# Nanobody mutations at the surface of a Shewanella OmpA family protein

The nanobody covers a patch of its target, an OmpA family protein from an unclassified Shewanella, where a helical face rich in aromatic and basic side chains adjoins a short loop. All structures and binding effects are computational predictions, not measurements.

Target sequence (possibly one domain of the protein): MRIFSVLLAFVAMSANASCLNGEHLGEVEFSINSSYFSGQGQQLLNQVNSPTASKASADGYLLLQFSAGLDTSDEKLKDYNKWLAQRRIERIKHYLTTQAFNAPIISRILTVENTQVRSVQLYWCPALAPDISLAE

Starting nanobody: DVQLQESGGGLVQAGGSLRLSCAASGSISGLDSVGWWRQAPGKEREFVARIPDDDFTYLADSVKGRFTISIDSAENTLALQMNRLKPEDTAVYYCFAEGEEEYWGQGTQVTVSS

Structure prediction before any mutation:
């Protein structure tokens, strides 16, 4: 199921617009060179799966977004940063799965040149955001 | 389920070399990555080197050109060759593996005297 999340990075215009209006739930931070998150990140993920976040079980999906330093000519660094970004996202997905999170999860790795921020951003994105063109 | 044991630490003069070894109780080839971290007195644990499961090595900038990381698949061991050691390399060195969870060795002391 997770293959299509890579494809969304290309041209999901309506999905991008829908998620741009989504709710920012917070972020999970990582230490340099680590793919494991702290108890603070765990607390956020528990809140995302709480009964008070029951819109997570409604029409919508959870977006996990990470900016990775992939715009570099150093191929070893690029491969490492990509590998690490994938591990960070997978740890979050695994944790949510063990907590019986039951909404779709989409992940997105953004290519940037440099970043000092090592966090996965979490958004709740409505599955149905009427395109303005569809309203006509 | 994966137990790691380091060996090869000790006292060495600046400019010298040491080779650390890490024995694993389970197959290294089934893990997401294996590597080394270190912790100097009063400092947080810091990354040294890693071999992800796609078989390239990655080293921290502070040790590039001086340290080499390798796996001996036949012996199921991870090695760290440390050359041109500096006093700032003084630390407890931990073998580290990633799989379902984080797995850490007990550490081996490396002391570099000037």
């Amino acid at each position: 199921m997770r293959i299509f999340s890579v494809l969304l990075a290309f041209v999901a215009m309506s999905a991008n617009a829908s998620c741009l209006n989504g709710e920012h739930l917070g972020e999970v931070e990582f230490s340099i060179n680590s793919s494991y998150f702290s108890g603070q990140g765990q607390q956020l993920l528990n809140q995302v799966n709480s009964p008070t976040a029951s819109k997570a079980s409604a029409d919508g999906y959870l977006l996990l977004q990470f900016s990775a330093g992939l715009d570099t000519s150093d191929e070893k660094l690029k491969d490492y940063n990509k590998w690490l970004a994938q591990r960070r996202i997978e740890r979050i997905k695994h944790y949510l799965t063990t907590q019986a999170f039951n909404a779709p999860i989409i992940s997105r790795i953004l290519t940037v040149e440099n970043t000092q921020v090592r966090s996965v951003q979490l958004y709740w994105c409505p599955a149905l955001a009427p395109d303005i063109s569809l309203a006509e | 389920d994966v137990q790691l044991q380091e060996s090869g630490g000790g006292l060495v003069q600046a400019g010298g070399s040491l080779r650390l070894s890490c024995a694993a109780s389970g197959s290294i080839s089934g893990l997401d990555s294996v590597g080394w971290w270190r912790q100097a007195p009063g400092k947080e644990r810091e990354f040294v080197a890693r071999i992800p499961d796609d078989d390239f090595t990655y080293l921290a900038d502070s040790v590039k050109g001086r340290f080499t990381i390798s796996i001996d698949s036949a012996e199921n061991t991870l090695a760290l060759q440390m050359n041109r050691l500096k006093p700032e390399d003084t630390a407890v060195y931990y073998c580290f593996a990633e799989g379902e969870e984080e797995y850490w060795g007990q550490g081996t002391q490396v002391t570099v005297s000037s």

The target's helical face includes Lys76, Leu77, Asp79, Tyr80, Trp83, Arg87, Arg91 and His94, and its loop spans Ile32 to Tyr36. Numbering is sequential along each chain and follows no antibody scheme. Each round makes one mutation in the current lead, initially the starting nanobody, and compares the two.

## 1. Arg50→Lys

Arg50 in CDR2 hydrogen-bonds to the target's Tyr80 and Asn33 backbone and rests against its Trp83. The lysine variant is predicted to bind more weakly and is dropped. Its pose is uncertain, but lysine probably cannot bridge loop and helix as the broad guanidinium group does.

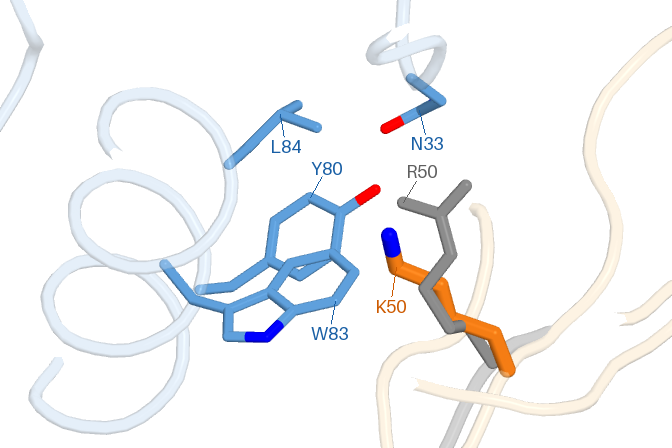
Arg50→Lys laid onto the earlier pose near target Asn33, Tyr80, Trp83 and Leu84, with the old side chain gray, the new one orange and target residues blue. In every panel, a dashed line is a polar contact in that particular model; the text goes by what most predictions agree on, which may be fewer bonds.

## 2. Phe56→Tyr

Phe56 in CDR2 lies against target Asp79 and Tyr80. Tyrosine is predicted to be deleterious, so phenylalanine stays. No reliable pose emerges; the added hydroxyl may be hard to accommodate here.

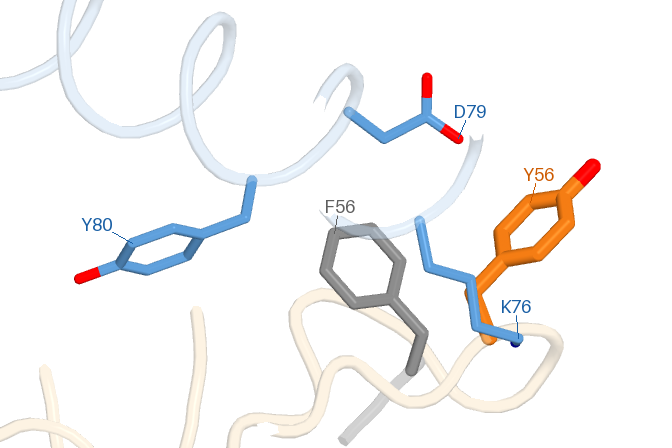
Phe56→Tyr with target Lys76, Asp79 and Tyr80.

## 3. Gly99→Asp

The backbone of Gly99 in CDR3 hydrogen-bonds to target Arg91. The aspartate variant is expected to be a stronger binder and becomes the current lead. Its backbone now bonds to both Arg91 and Tyr36 of the target. Neighboring Glu100 gains a salt bridge with Arg91 and trades its hydrogen bond to target His94 for a packing contact. Aspartate may steady the loop while adding negative charge near a basic surface.

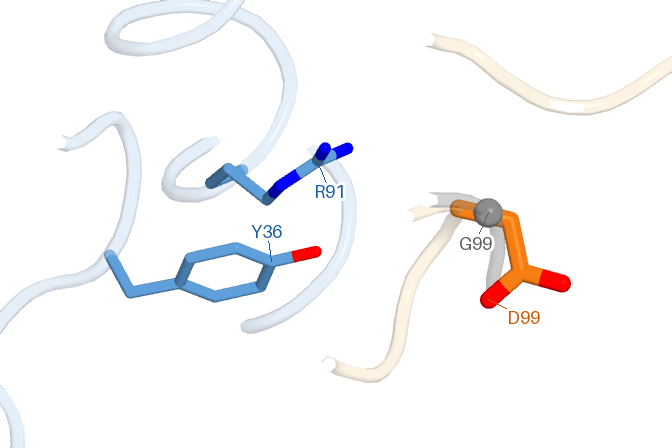
Gly99→Asp with target Tyr36 and Arg91.

## 4. Glu102→Thr

Glu102 in CDR3 leans on target Tyr36. With threonine, the nanobody is far less likely to bind, by the model, and the lead is unchanged. The complex is poorly defined, though a branch so near the backbone might disturb the loop's fit.

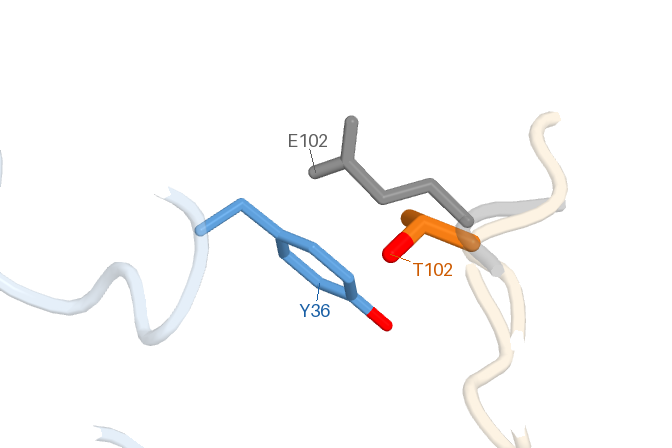
Glu102→Thr laid onto the earlier pose beside target Tyr36.

## 5. Thr57→Gln

Thr57 in CDR2 only grazes target Lys76. Glutamine is predicted to be strongly deleterious and is discarded. The model cannot place the variant reliably, and so slight a contact does not explain the loss.

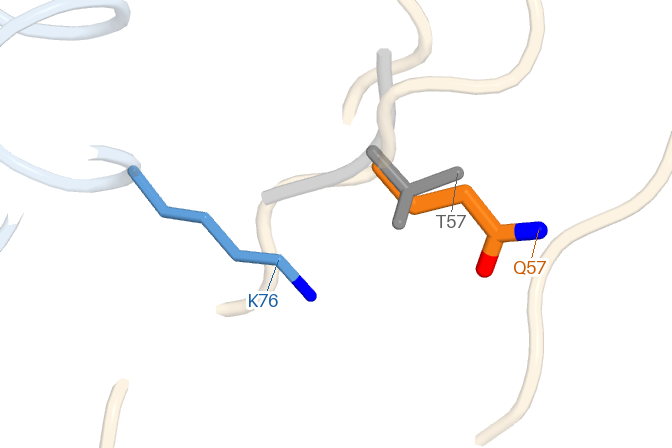
Thr57→Gln with target Lys76.

## 6. Asp32→Tyr

Asp32 in CDR1 starts out forming salt bridges with target Arg87 and Arg91. The tyrosine variant is expected to be a much weaker binder and is rejected. It has no dependable pose, plausibly because a bulky neutral ring replaces the charge that complements these arginines.

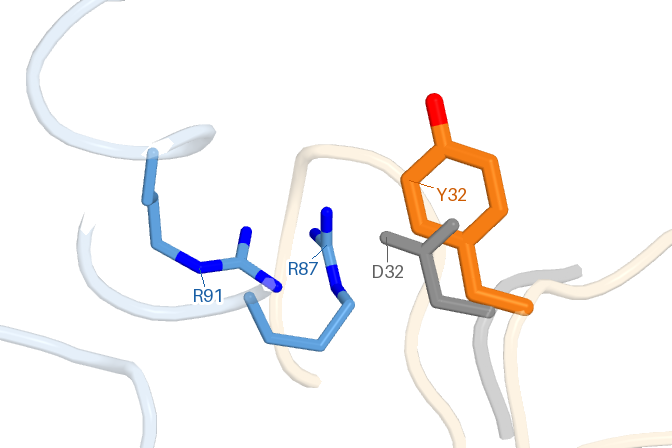
Asp32→Tyr with target Arg87 and Arg91.

## 7. Glu102→His

Histidine replaces the nanobody's Glu102, which contacts target Tyr36. This variant is predicted to bind far more weakly and is not kept. Its placement is unresolved, suggesting that an aromatic ring offers no ready fit against the tyrosine.

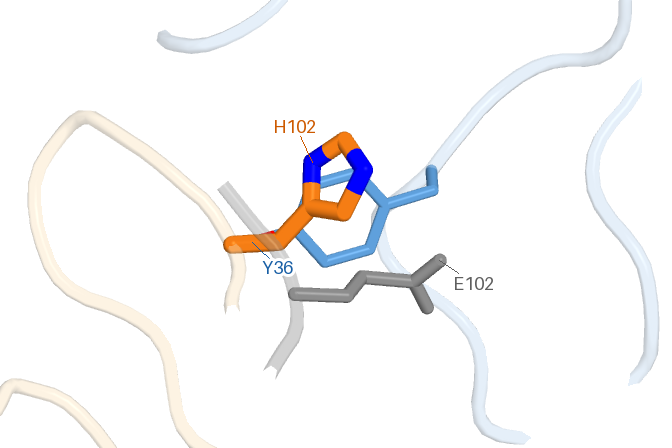
Glu102→His with target Tyr36.

## 8. Asp99→Ser

Asp99 in CDR3 bonds through its backbone to target Tyr36 and Arg91. By the model, serine makes binding much less likely, so aspartate remains. No clear pose results. Serine has the same backbone groups, so aspartate's side chain probably contributes through charge or loop shape.

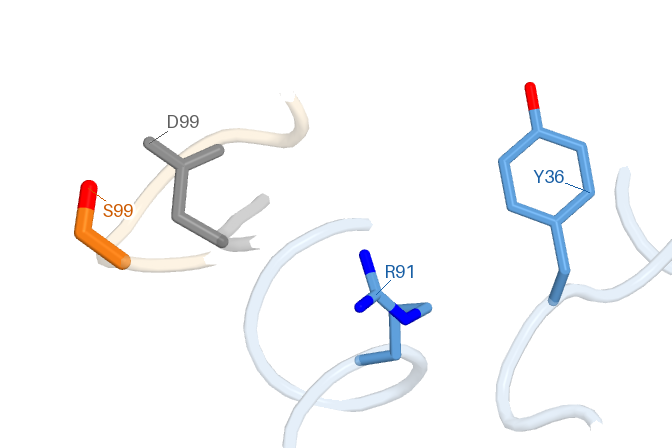
Asp99→Ser with target Tyr36 and Arg91.

## 9. Leu31→Phe

Leu31 in CDR1 makes no consistent contact with the target. Phenylalanine is predicted to be highly deleterious and is set aside. The pose becomes uncertain, and the contacts give no explanation; the larger ring might distort CDR1.

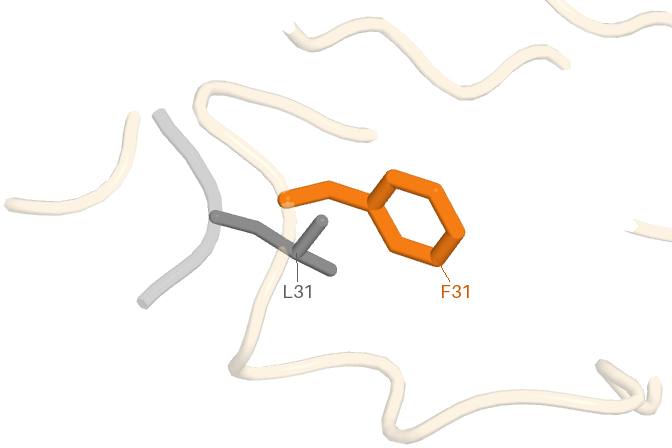
Leu31→Phe, with no target residue close enough to be drawn.

## 10. Glu102→Pro

Proline replaces the nanobody's Glu102 beside target Tyr36. The variant is predicted to bind more tightly and becomes the current lead. Proline keeps the tyrosine contact, although CDR3 residues Glu98 and Glu100 lose their salt bridges with target Arg91. Its ring may both stiffen the loop and sit well against an aromatic side chain, which neither threonine nor histidine appears to achieve.

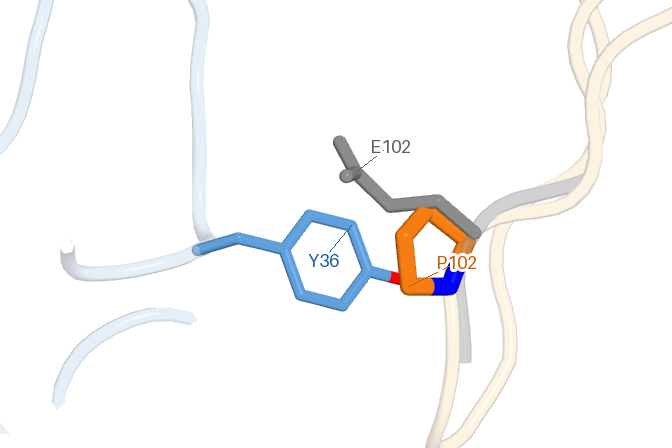
Glu102→Pro with target Tyr36.

## 11. Phe56→Tyr

This mutation returns in a lead carrying Asp99 and Pro102, with the nanobody's Phe56 still against target Asp79 and Tyr80. The variant is expected to be a far weaker binder and is dropped. It again lacks a trustworthy pose, suggesting that the hydroxyl is unwelcome with either version of CDR3.

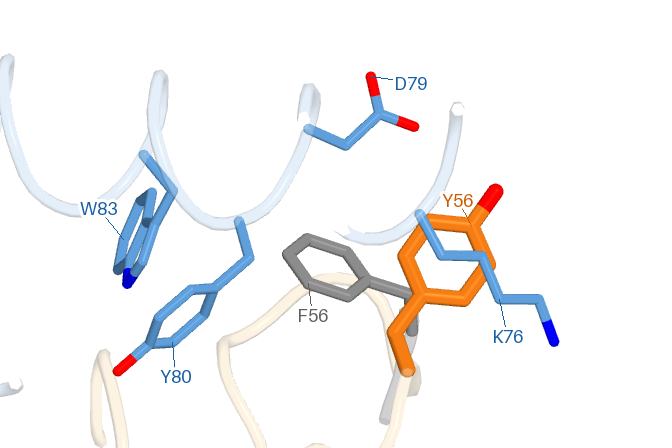
Phe56→Tyr with target Lys76, Asp79, Tyr80 and Trp83.

## 12. Pro102→Ala

Pro102 in CDR3 sits against target Tyr36. Alanine is predicted to weaken binding greatly, and proline stays. The model finds no settled arrangement. Alanine is also uncharged, so proline's advantage probably comes from its ring rather than from removing glutamate's charge.

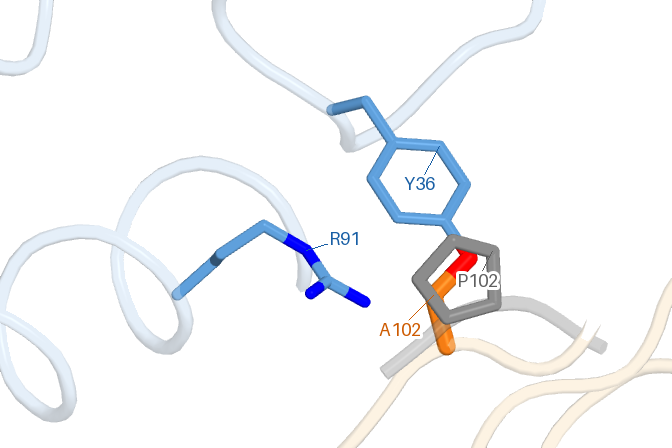
Pro102→Ala with target Tyr36 and Arg91.

## 13. Tyr58→Leu

Tyr58 in CDR2 nestles against target Leu77 and Tyr80. The leucine variant is much less likely to bind, by the model, and is discarded. Its pose is unreliable; leucine is hydrophobic but may lack the reach and flat face needed to cover both residues.

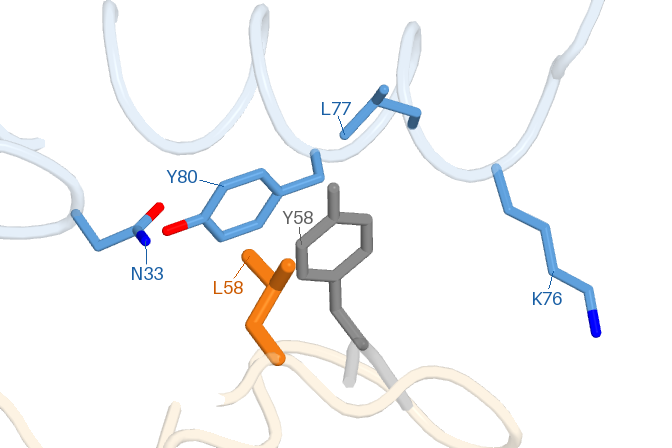
Tyr58→Leu with target Asn33, Lys76, Leu77 and Tyr80.

## 14. Ser33→Ile

Ser33 in CDR1 touches target Trp83. Isoleucine is predicted to be severely deleterious and is not retained. No convincing complex forms in the model, perhaps because the space beside the tryptophan admits only a small side chain.

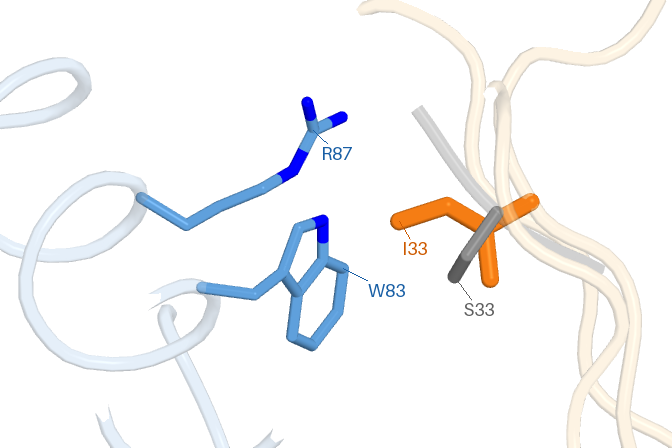
Ser33→Ile with target Trp83 and Arg87.

## 15. Pro52→Ile

Pro52 in CDR2 rests on target Trp83. Isoleucine is predicted to be beneficial, and this variant takes over as the current lead. Ile52 contacts both Tyr80 and Trp83 of the target. The nanobody's Thr57 backbone now hydrogen-bonds to target Lys76, its Tyr58 touches the same lysine, and its Glu98 regains the salt bridge with target Arg91. The longer nonpolar side chain likely fills space along the two rings and lets CDR2 settle against the helix.

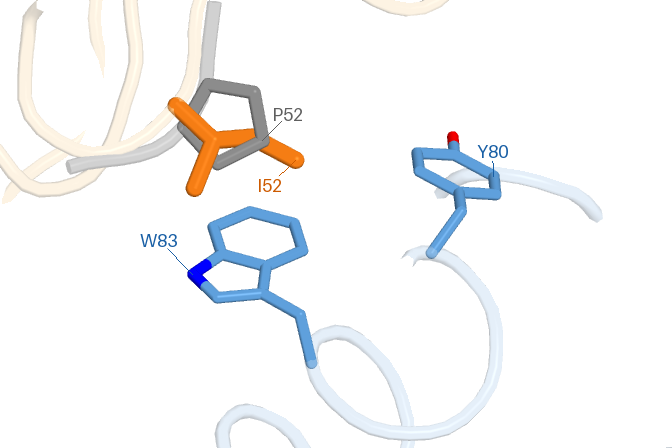
Pro52→Ile with target Tyr80 and Trp83.

## 16. Glu101→Gln

Glu101 in CDR3 makes a backbone hydrogen bond to target Tyr36. Glutamine is predicted to be roughly neutral, and the lead keeps glutamate. The backbone bond survives, while the nanobody's Glu98 loses its hydrogen bond to target Ser35. Charge probably matters little at a position that engages through its main chain.

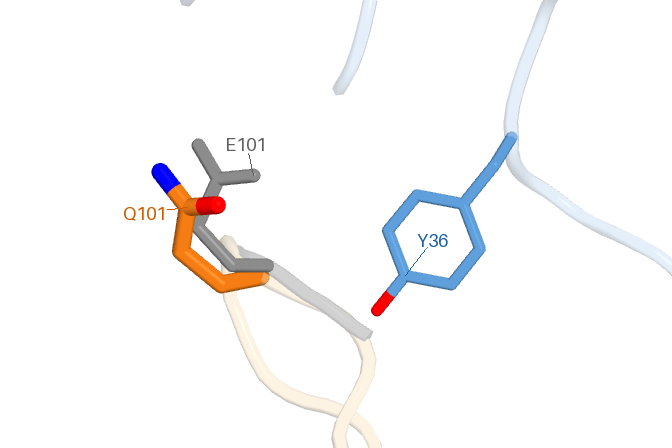
Glu101→Gln with target Tyr36.

## 17. Ser33→Glu

Glutamate replaces the nanobody's Ser33 next to target Trp83. The variant is predicted to bind much more weakly and is rejected. Glu33 still touches the tryptophan, but the pose shifts. The nanobody's Trp37 moves from target Asn33 to Ser34, its Phe96 meets target Tyr36, and its Glu98 pairs with target Arg87. Meanwhile, its Asp32 loses the salt bridge with target Arg91 and its Phe56 leaves target Asp79. As with isoleucine, the added bulk may be the problem.

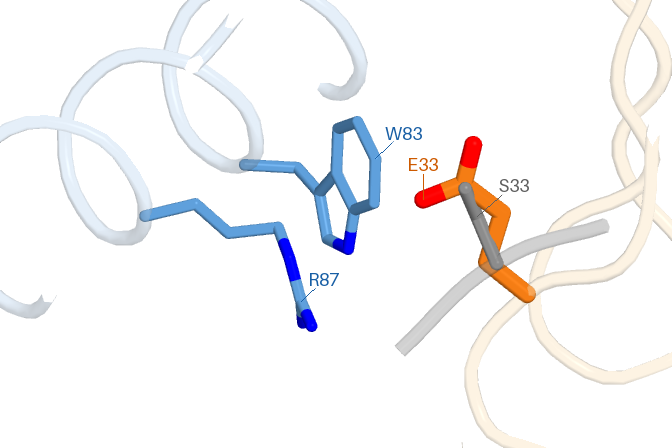
Ser33→Glu with target Trp83 and Arg87.

## Final design

The best design is the lead from round 15, carrying Pro52→Ile, Gly99→Asp and Glu102→Pro. It is expected to be a much stronger binder than the starting nanobody, although its modelled interface is only moderately confident.

Final nanobody: DVQLQESGGGLVQAGGSLRLSCAASGSISGLDSVGWWRQAPGKEREFVARIIDDDFTYLADSVKGRFTISIDSAENTLALQMNRLKPEDTAVYYCFAEDEEPYWGQGTQVTVSS

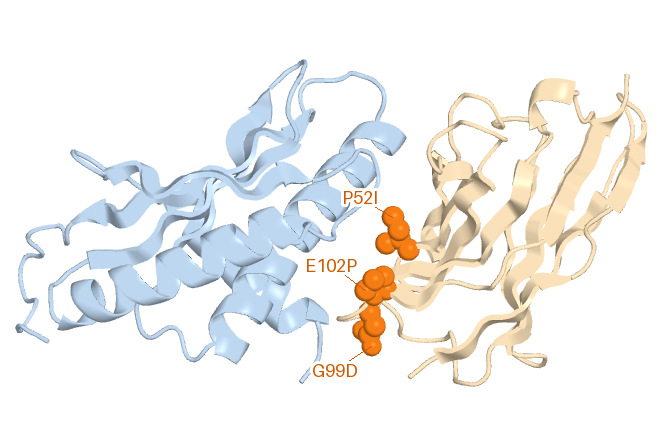
The final complex, with the target pale blue, the nanobody pale orange and the side chains that differ from the start as orange spheres.

## What the target wants from a binder

Around the target's Tyr80 and Trp83, the predictions favor a closely fitted CDR2: isoleucine at 52, phenylalanine at 56 and tyrosine at 58, with Arg50 linking this patch to target Asn33. The nanobody's framework residues Trp37 and Phe47, both untested, also cover that asparagine.

Near target Arg91, the predictions favor acidic residues. The nanobody's Asp32 and Glu98 form salt bridges with it, and Asp99 adds a backbone hydrogen bond. Target Tyr36 is best met by proline at 102 and backbone bonds from 99 and 101, the latter tolerating glutamine.

The changes to avoid in the nanobody, by these predictions, are larger side chains at 31, 33 and 57, loss of the acid at 32 or 99, leucine at 58, and threonine, histidine or alanine at 102. Even the conservative Arg50→Lys and Phe56→Tyr are disfavored.